The target is an Hpt domain-containing protein from Shewanella.

Target sequence: MEHYQQFLDTLDNDTDMVDIILNMYKEEHGEDIIKIKSSYADKNLDELFHVSHSLKGVISNFFEQEICDLLENIETSSKSGEVPPSEVIDTVCHKIEGLNQQIDKILMS

Starting minibinder sequence: SYKGMPKKELLAALEEKEAKLRGVVLELDKASQELSRLQFEKAGEGKIDAAENAVQALIHYGLAYMKLIKIIEREIEKA

This is the structural model for those sequences.
């Protein structure tokens, strides 16, 4: 998380709250990369919209604005009936993978 | 971590987290009213989306505080 201190500040530096919230994220969104890739492969725009919309809400709470902007692009394209560009899909999945790895490091520390 | 913490400190932590949860519930009520207002006035999609995100964040924080309170309560029972 590039903005971990900002996230921690909003929780009054309560690391037990951080652990709970990050584990909730893993439970609810741990498979989102797979859902995004499979929905894109199937051209399932309804699923792409729903996953992107849901994930954008949670990622915004982590102050990860670059990921949010990519998810909004996917969300907007899918809602209008257009398949998002493959480079947007690849980029957002790569960045979410990096975020998830950093979250795992935080939970292990 | 609350494991092994003295009972007096656990009770203080419980009181603090319960106050935080009450604060979240109050803010959730305000955020829900604001979302309803924006929807009734047919505000722009961006404003409605931001208000929905605020409501969702407060729900998640409330759920997290409820989980933390249960953890503290269980440690108090052991103390």
């Amino acid at each position: 998380m590039e903005h971990y201190q900002q996230f921690l500040d909003t929780l009054d530096n309560d690391t037990d709250m951080v652990d709970i919230i990050l584990n909730m994220y893993k439970e609810e969104h741990g498979e989102d990369i797979i859902k995004i890739k499979s929905s894109y492969a199937d051209k399932n725009l309804d699923e792409l919209f729903h996953v992107s919309h849901s994930l954008k809400g949670v990622i915004s709470n982590f102050f990860e604005q670059e990921i949010c902007d990519l998810l909004e692009n996917i969300e907007t394209s899918s809602k209008s009936g257009e398949v998002p560009p493959s480079e947007v899909i690849d980029t957002v999945c790569h960045k979410i993978e990096g975020l998830n790895q950093q979250i795992d490091k935080i939970l292990m520390s | 971590s609350y494991k092994g913490m003295p009972k007096k400190e656990l009770l203080a932590a419980l009181e603090e987290k319960e106050a935080k949860l009450r604060g979240v519930v109050l803010e959730l009520d305000k955020a829900s009213q604001e979302l309803s207002r924006l929807q009734f006035e047919k505000a722009g999609e961006g404003k409605i989306d931001a208000a929905e995100n605020a409501v969702q964040a407060l729900i998640h924080y409330g759920l997290a505080y409820m989980k933390l309170i249960k953890i503290i309560e269980r440690e108090i029972e052991k103390a």

Every gain, loss or lack of change described here is a computed estimate rather than a measurement, as is every structure.

The first design gives the binder arginine in place of Lys20, isoleucine in place of Asn53, tryptophan in place of Tyr65 and arginine in place of Leu68. These swaps are predicted to diminish binding greatly. Originally, Tyr65 and Leu68 both rest against the target's Met17, and extra bulk and charge may suit that nonpolar side chain poorly. The variant cannot be placed reliably, so its contacts are unknown.

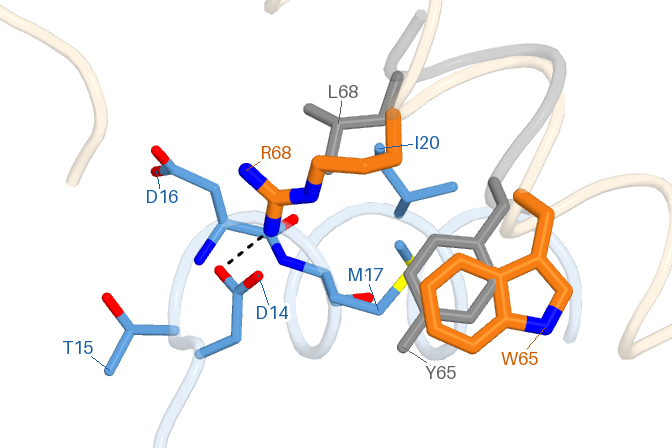
Arginine for Leu68 and tryptophan for Tyr65 near target Asp16 and Met17, with old side chains gray, new ones orange and target residues blue. These views use one predicted model apiece and draw its polar contacts as dashes; the discussion ignores those that don't recur across predictions.

Again from the start, the binder takes asparagine in place of Lys17, tyrosine in place of Glu52 and leucine in place of Ala57. The predicted effect is strongly negative. No dependable complex emerges, but neutral asparagine cannot keep Lys17's salt bridge to target Asp14, and leucine may crowd target Asn61, which alanine only grazes.

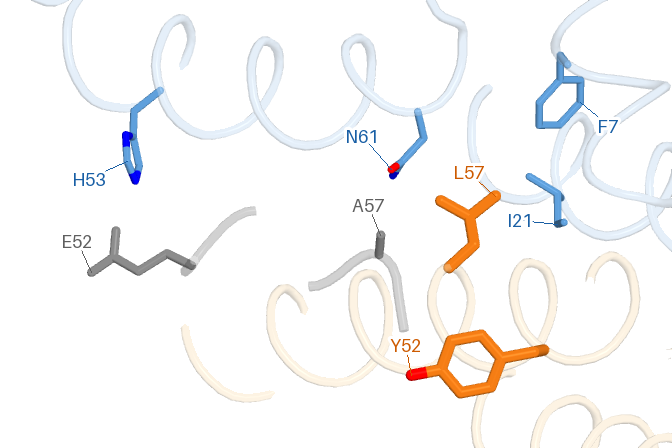
Leucine for Ala57 and tyrosine for Glu52, with target His53 and Asn61.

Asparagine in place of Lys20, glutamate in place of Asp49 and aspartate in place of Glu52 are predicted to diminish binding. Binder position 20 loses its salt bridge to target Asp12. Glu49 still pairs with target Lys56, but the longer acid also approaches target Glu75, where repulsion is plausible. The starting design stays ahead.

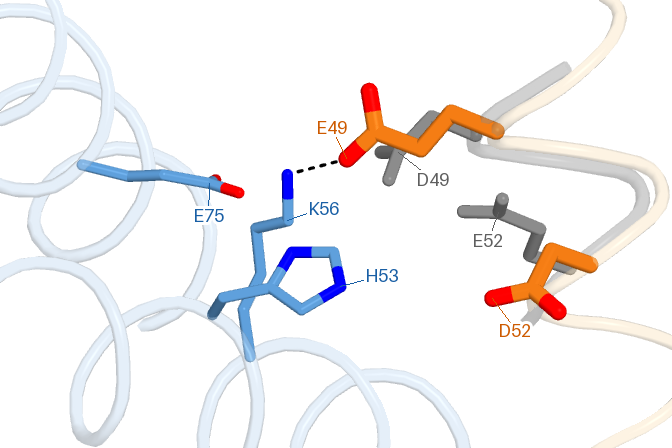
Glutamate for Asp49 and aspartate for Glu52, with target His53, Lys56 and Glu75.

Next come arginine in place of Lys20, isoleucine in place of both Asp49 and Gln56, and phenylalanine in place of His60. This set is predicted to boost binding greatly. Where histidine lies against target Met24, Phe60 also reaches target Ile21, Tyr25 and Val58. Ile49 trades a salt bridge for packing against target Phe49, His53 and Lys79, while Ile56 covers target Gly57. Arg20 keeps the bridge to target Asp12 and adds a hydrogen bond to the backbone of target Thr10. Burying more nonpolar surface probably helps, though no swap is isolated. All four carry forward in the best design so far.

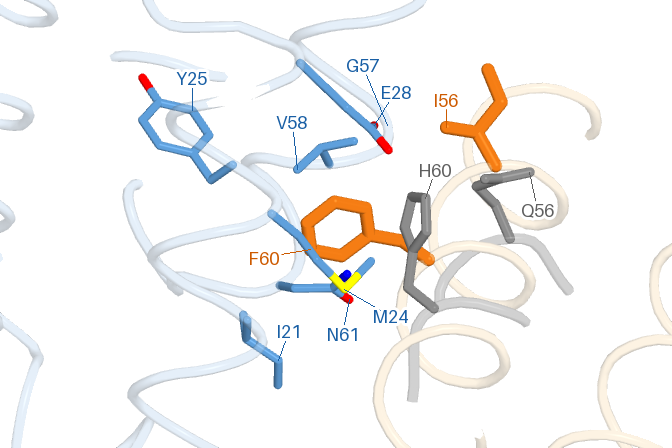
Phenylalanine for His60 and isoleucine for Gln56, with target Ile21, Met24, Tyr25, Gly57 and Val58.

With aspartate in place of Glu45, arginine in place of Glu52 and phenylalanine in place of Leu68, the predicted effect on this binder is sharply negative. Beforehand, Glu45 leans on target Lys79, Glu52 hydrogen-bonds to target His53, and Leu68 meets target Met17 and Ile20. The variant's placement is too uncertain to show which disturbance matters.

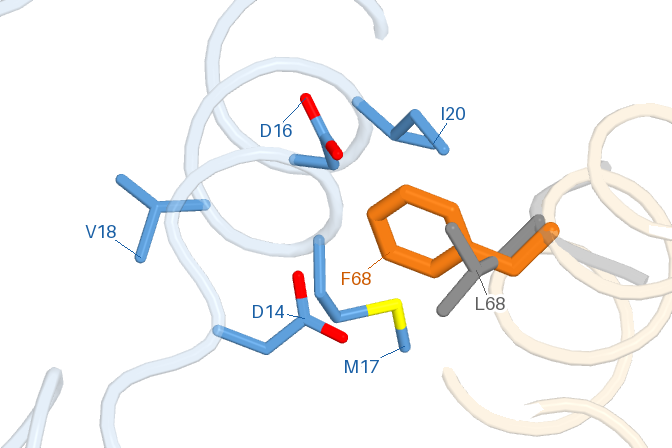
Phenylalanine for Leu68, overlaid on the earlier design's pose beside target Met17 and Ile20.

Another design combines arginine in place of Ser1, threonine in place of Ala57, phenylalanine in place of Leu68 and glycine in place of Ile71. It is predicted to diminish binding severely. Its docking is unresolved, but glycine removes the side chain that touches target Ile20 and may loosen the helix, while branched threonine may fit poorly beside target Asn61.

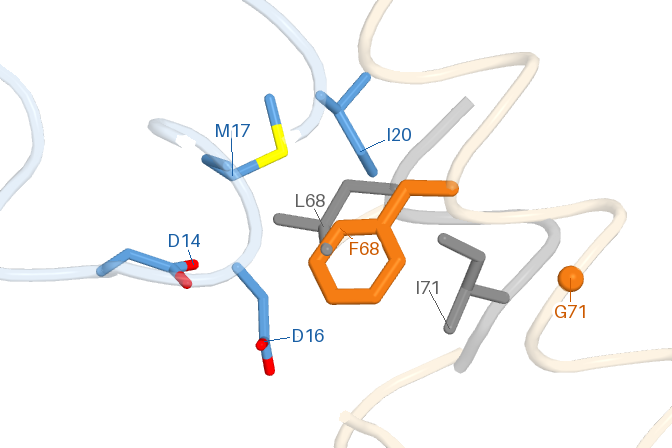
Phenylalanine for Leu68 and glycine for Ile71, with target Met17 and Ile20.

Glutamine in place of Arg20, isoleucine in place of Phe60 and alanine in place of Ile71 have a large negative predicted effect. Of the phenyl ring's partners on the target, Ile60 retains only Ile21. Gln20 lets go of target Thr10 and Asp12, and Ala71 of target Ile20. The whole binder shifts, perhaps because several anchors shrink at once.

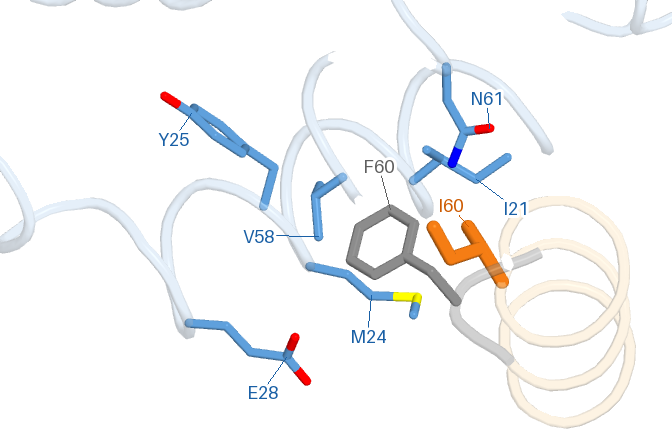
Isoleucine for Phe60, with target Ile21, Met24, Tyr25 and Val58.

Glutamate in place of Asn53, glycine in place of Ala57 and alanine in place of Glu77 are predicted to boost binding. Glu53 gives up some of asparagine's hydrogen bonds but forms a salt bridge with target Lys56 and packs against target His53, which may outweigh its closeness to target Glu75. The binder's Gly57 loses a backbone hydrogen bond to target Asn61, and position 77 makes no lasting contact either way. All three swaps join the best design so far.

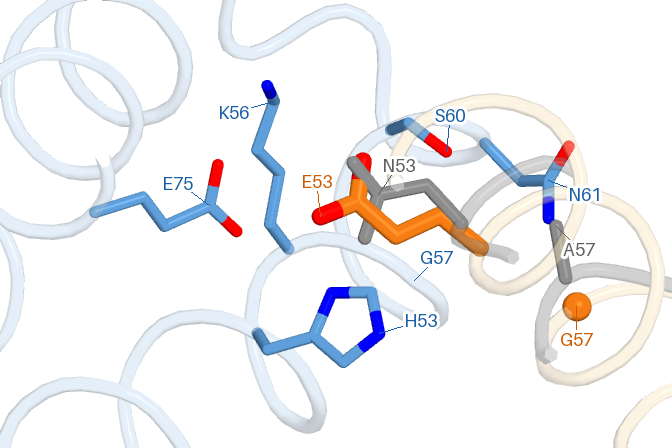
Glutamate for Asn53 and glycine for Ala57, with target His53, Lys56, Asn61 and Glu75.

The binder now takes methionine in place of Arg20, valine in place of Ile49 and phenylalanine in place of Leu68, and the predicted effect is negative. Val49 keeps isoleucine's partners, but Met20 forfeits the salt bridge to target Asp12. Phe68 adds contact with target Asp16 while the binder's Ala64 parts from target Met17 and Ile21, suggesting that the ring may prop the helices apart.

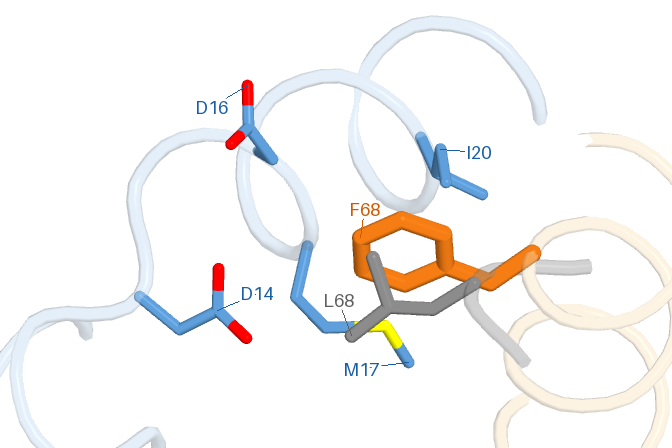
Phenylalanine for Leu68, with target Asp16, Met17 and Ile20.

Aspartate in place of Ser1, lysine in place of Glu45, valine in place of Phe60 and leucine in place of Lys67 are predicted to diminish binding greatly. With no trustworthy structure, only chemistry offers clues. Valine is probably too short to fill the ring's site, and the new charges at positions 1 and 45 would face like charges on target Asp16 and Lys79.

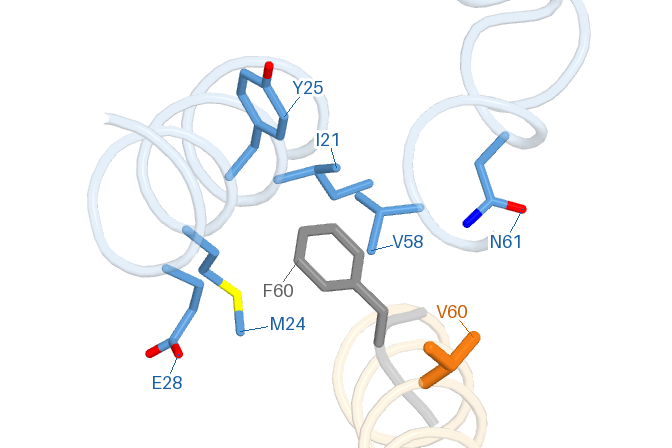
Valine for Phe60, with target Ile21, Met24, Tyr25 and Val58.

For arginine in place of Ser1, glutamine in place of Glu53 and leucine in place of Phe60, the predicted effect is strongly negative. Arg1 loses the backbone hydrogen bond to target Asp16, and uncharged Gln53 loses the bridge to target Lys56. Leu60 merely brushes target Ile21, Met24 and Asn61, so being hydrophobic seems insufficient here without the right size and shape.

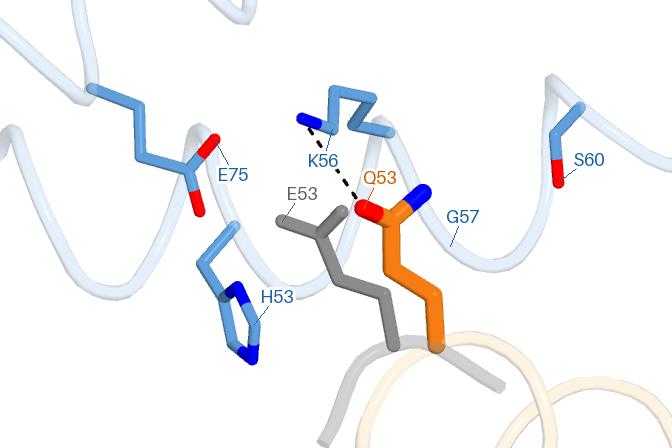
Glutamine for Glu53, with target His53, Lys56 and Ser60.

The next design carries glutamine in place of Glu16, methionine in place of Tyr61 and lysine in place of Leu63. Its predicted effect is positive. Gln16 removes a negative charge near target Asp12. Lys63 lies along target Met24, which leucine hardly reaches, and forms a salt bridge with target Glu28. Met61 keeps target Ile21 and Asn61 but drops Leu11, and the binder's Gly57 backbone now bonds to that asparagine. Better charge matching is a likely explanation, and all three swaps enter the best design so far.

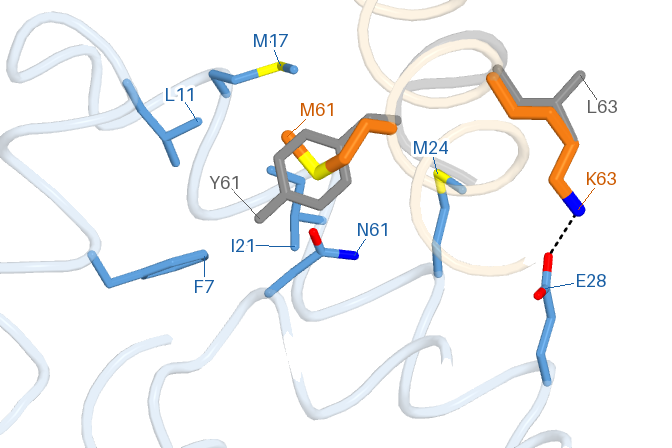
Methionine for Tyr61 and lysine for Leu63, with target Ile21, Met24, Glu28 and Asn61.

Tyrosine in place of both Arg20 and Ile56, methionine in place of Phe60 and isoleucine in place of Leu68 are predicted to diminish binding steeply. Met60 keeps most of the ring's partners, and Tyr20 hydrogen-bonds to target Asp12. However, the salt bridges from position 20 to that aspartate and from Lys63 to target Glu28 disappear, and binder Ala64 leaves target Met17 and Met24. These scattered losses may add up.

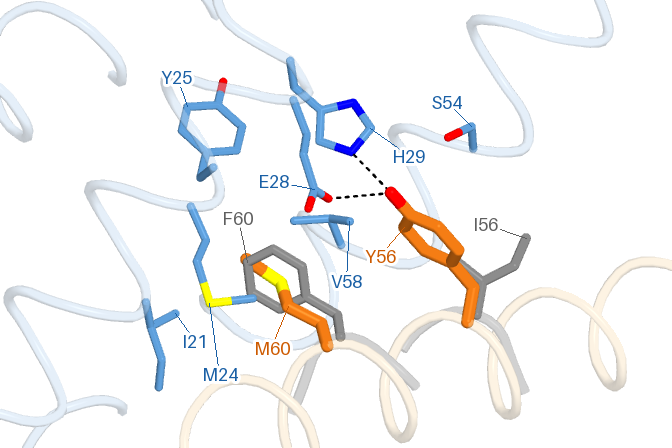
Methionine for Phe60 and tyrosine for Ile56, with target Met24, Tyr25, Glu28 and Ser54.

With arginine in place of Tyr2 and isoleucine in place of both Ala64 and Leu68, the predicted effect is negative. The contacts do not readily explain this: Arg2 forms salt bridges with target Asp14 and Asp16, and Ile64 adds target Ile20. Binder Lys67 does lose target Met24, so crowding by the larger residue at 64 is one possibility.

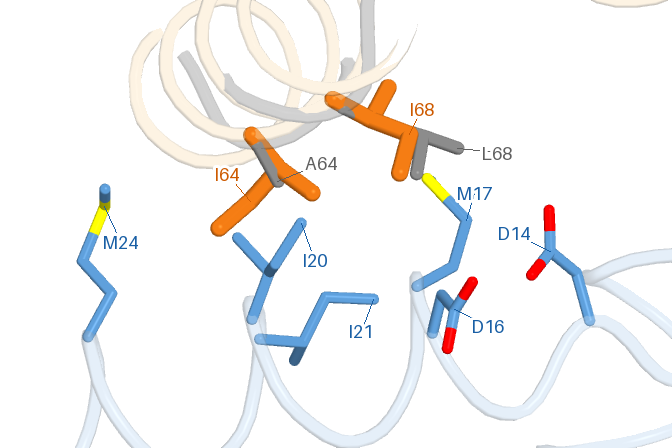
Isoleucine for Ala64 and Leu68, with target Met17, Ile20, Ile21 and Met24.

Lysine in place of Leu26, proline in place of Gly44 and aspartate in place of Glu45 leave predicted binding essentially unchanged. Binder positions 26 and 44 have no sustained contact before or after. The shorter Asp45 only skims target Lys79, suggesting that glutamate's packing there contributes little. These swaps are not kept.

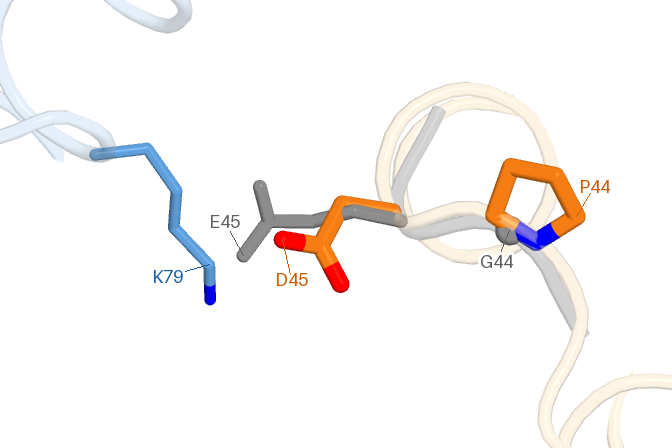
Aspartate for Glu45 and proline for Gly44, with target Lys79.

Glutamine in place of Ile49, leucine in place of Ile56 and tryptophan in place of Phe60 are predicted to diminish binding greatly. Trp60 keeps the nonpolar contacts, reaches target Phe62 and hydrogen-bonds to target Glu28. Yet Gln49 loses its packing against target Phe49 and His53, Leu56 leaves target Gly57, and hydrogen bonds from binder Glu53 and Gly57 vanish. The larger ring may displace the helix, but its role cannot be separated from the other swaps.

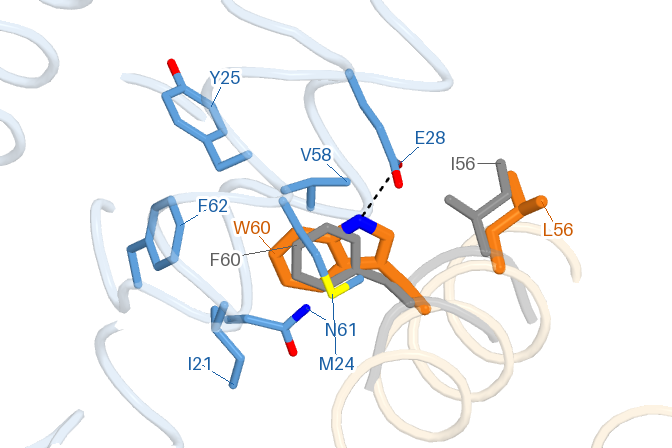
Tryptophan for Phe60 and leucine for Ile56, with target Tyr25, Glu28, Asn61 and Phe62.

The best design overall carries Gln16, Arg20, Ile49, Glu53, Ile56, Gly57, Phe60, Met61, Lys63 and Ala77, and its predicted binding is far better than the starting design's.

Its sequence: SYKGMPKKELLAALEQKEARLRGVVLELDKASQELSRLQFEKAGEGKIIAAEEAVIGLIFMGKAYMKLIKIIEREIAKA

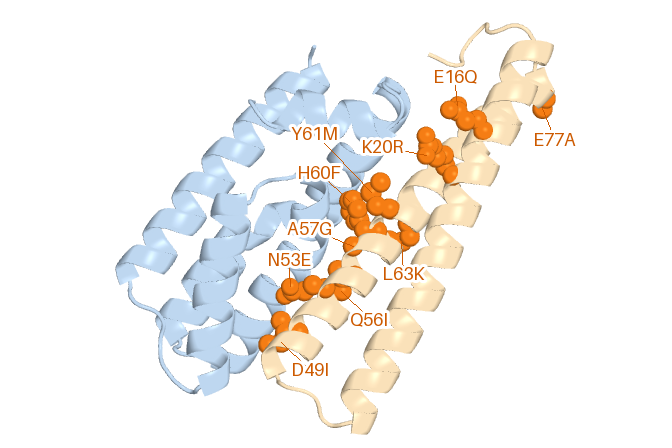
The whole final complex, with the target pale blue, the binder pale orange and side chains that differ from the start as orange spheres.

Against this target, the predictions favor a nonpolar helical face centered on phenylalanine at binder position 60, covering target Ile21, Met24, Tyr25 and Val58. Every design replacing it fares far worse, though always with other swaps present. On one side, a small Ala64 and the aliphatic Leu68 and Ile71 suit the target surface around Met17 and Ile20. On the other, isoleucines at 49 and 56 suit target Phe49, His53 and Gly57, with a small residue at binder position 57 beside target Asn61.

Around that face, the predictions favor matched charges: Lys17 and Arg20 toward target Asp12 and Asp14, a neutral residue at 16, Glu53 toward target Lys56, and Lys63 toward target Glu28. They disfavor designs that remove these salt bridges, trim position 71, or put bulkier side chains at 57, 64 or 68, even when extra contacts appear.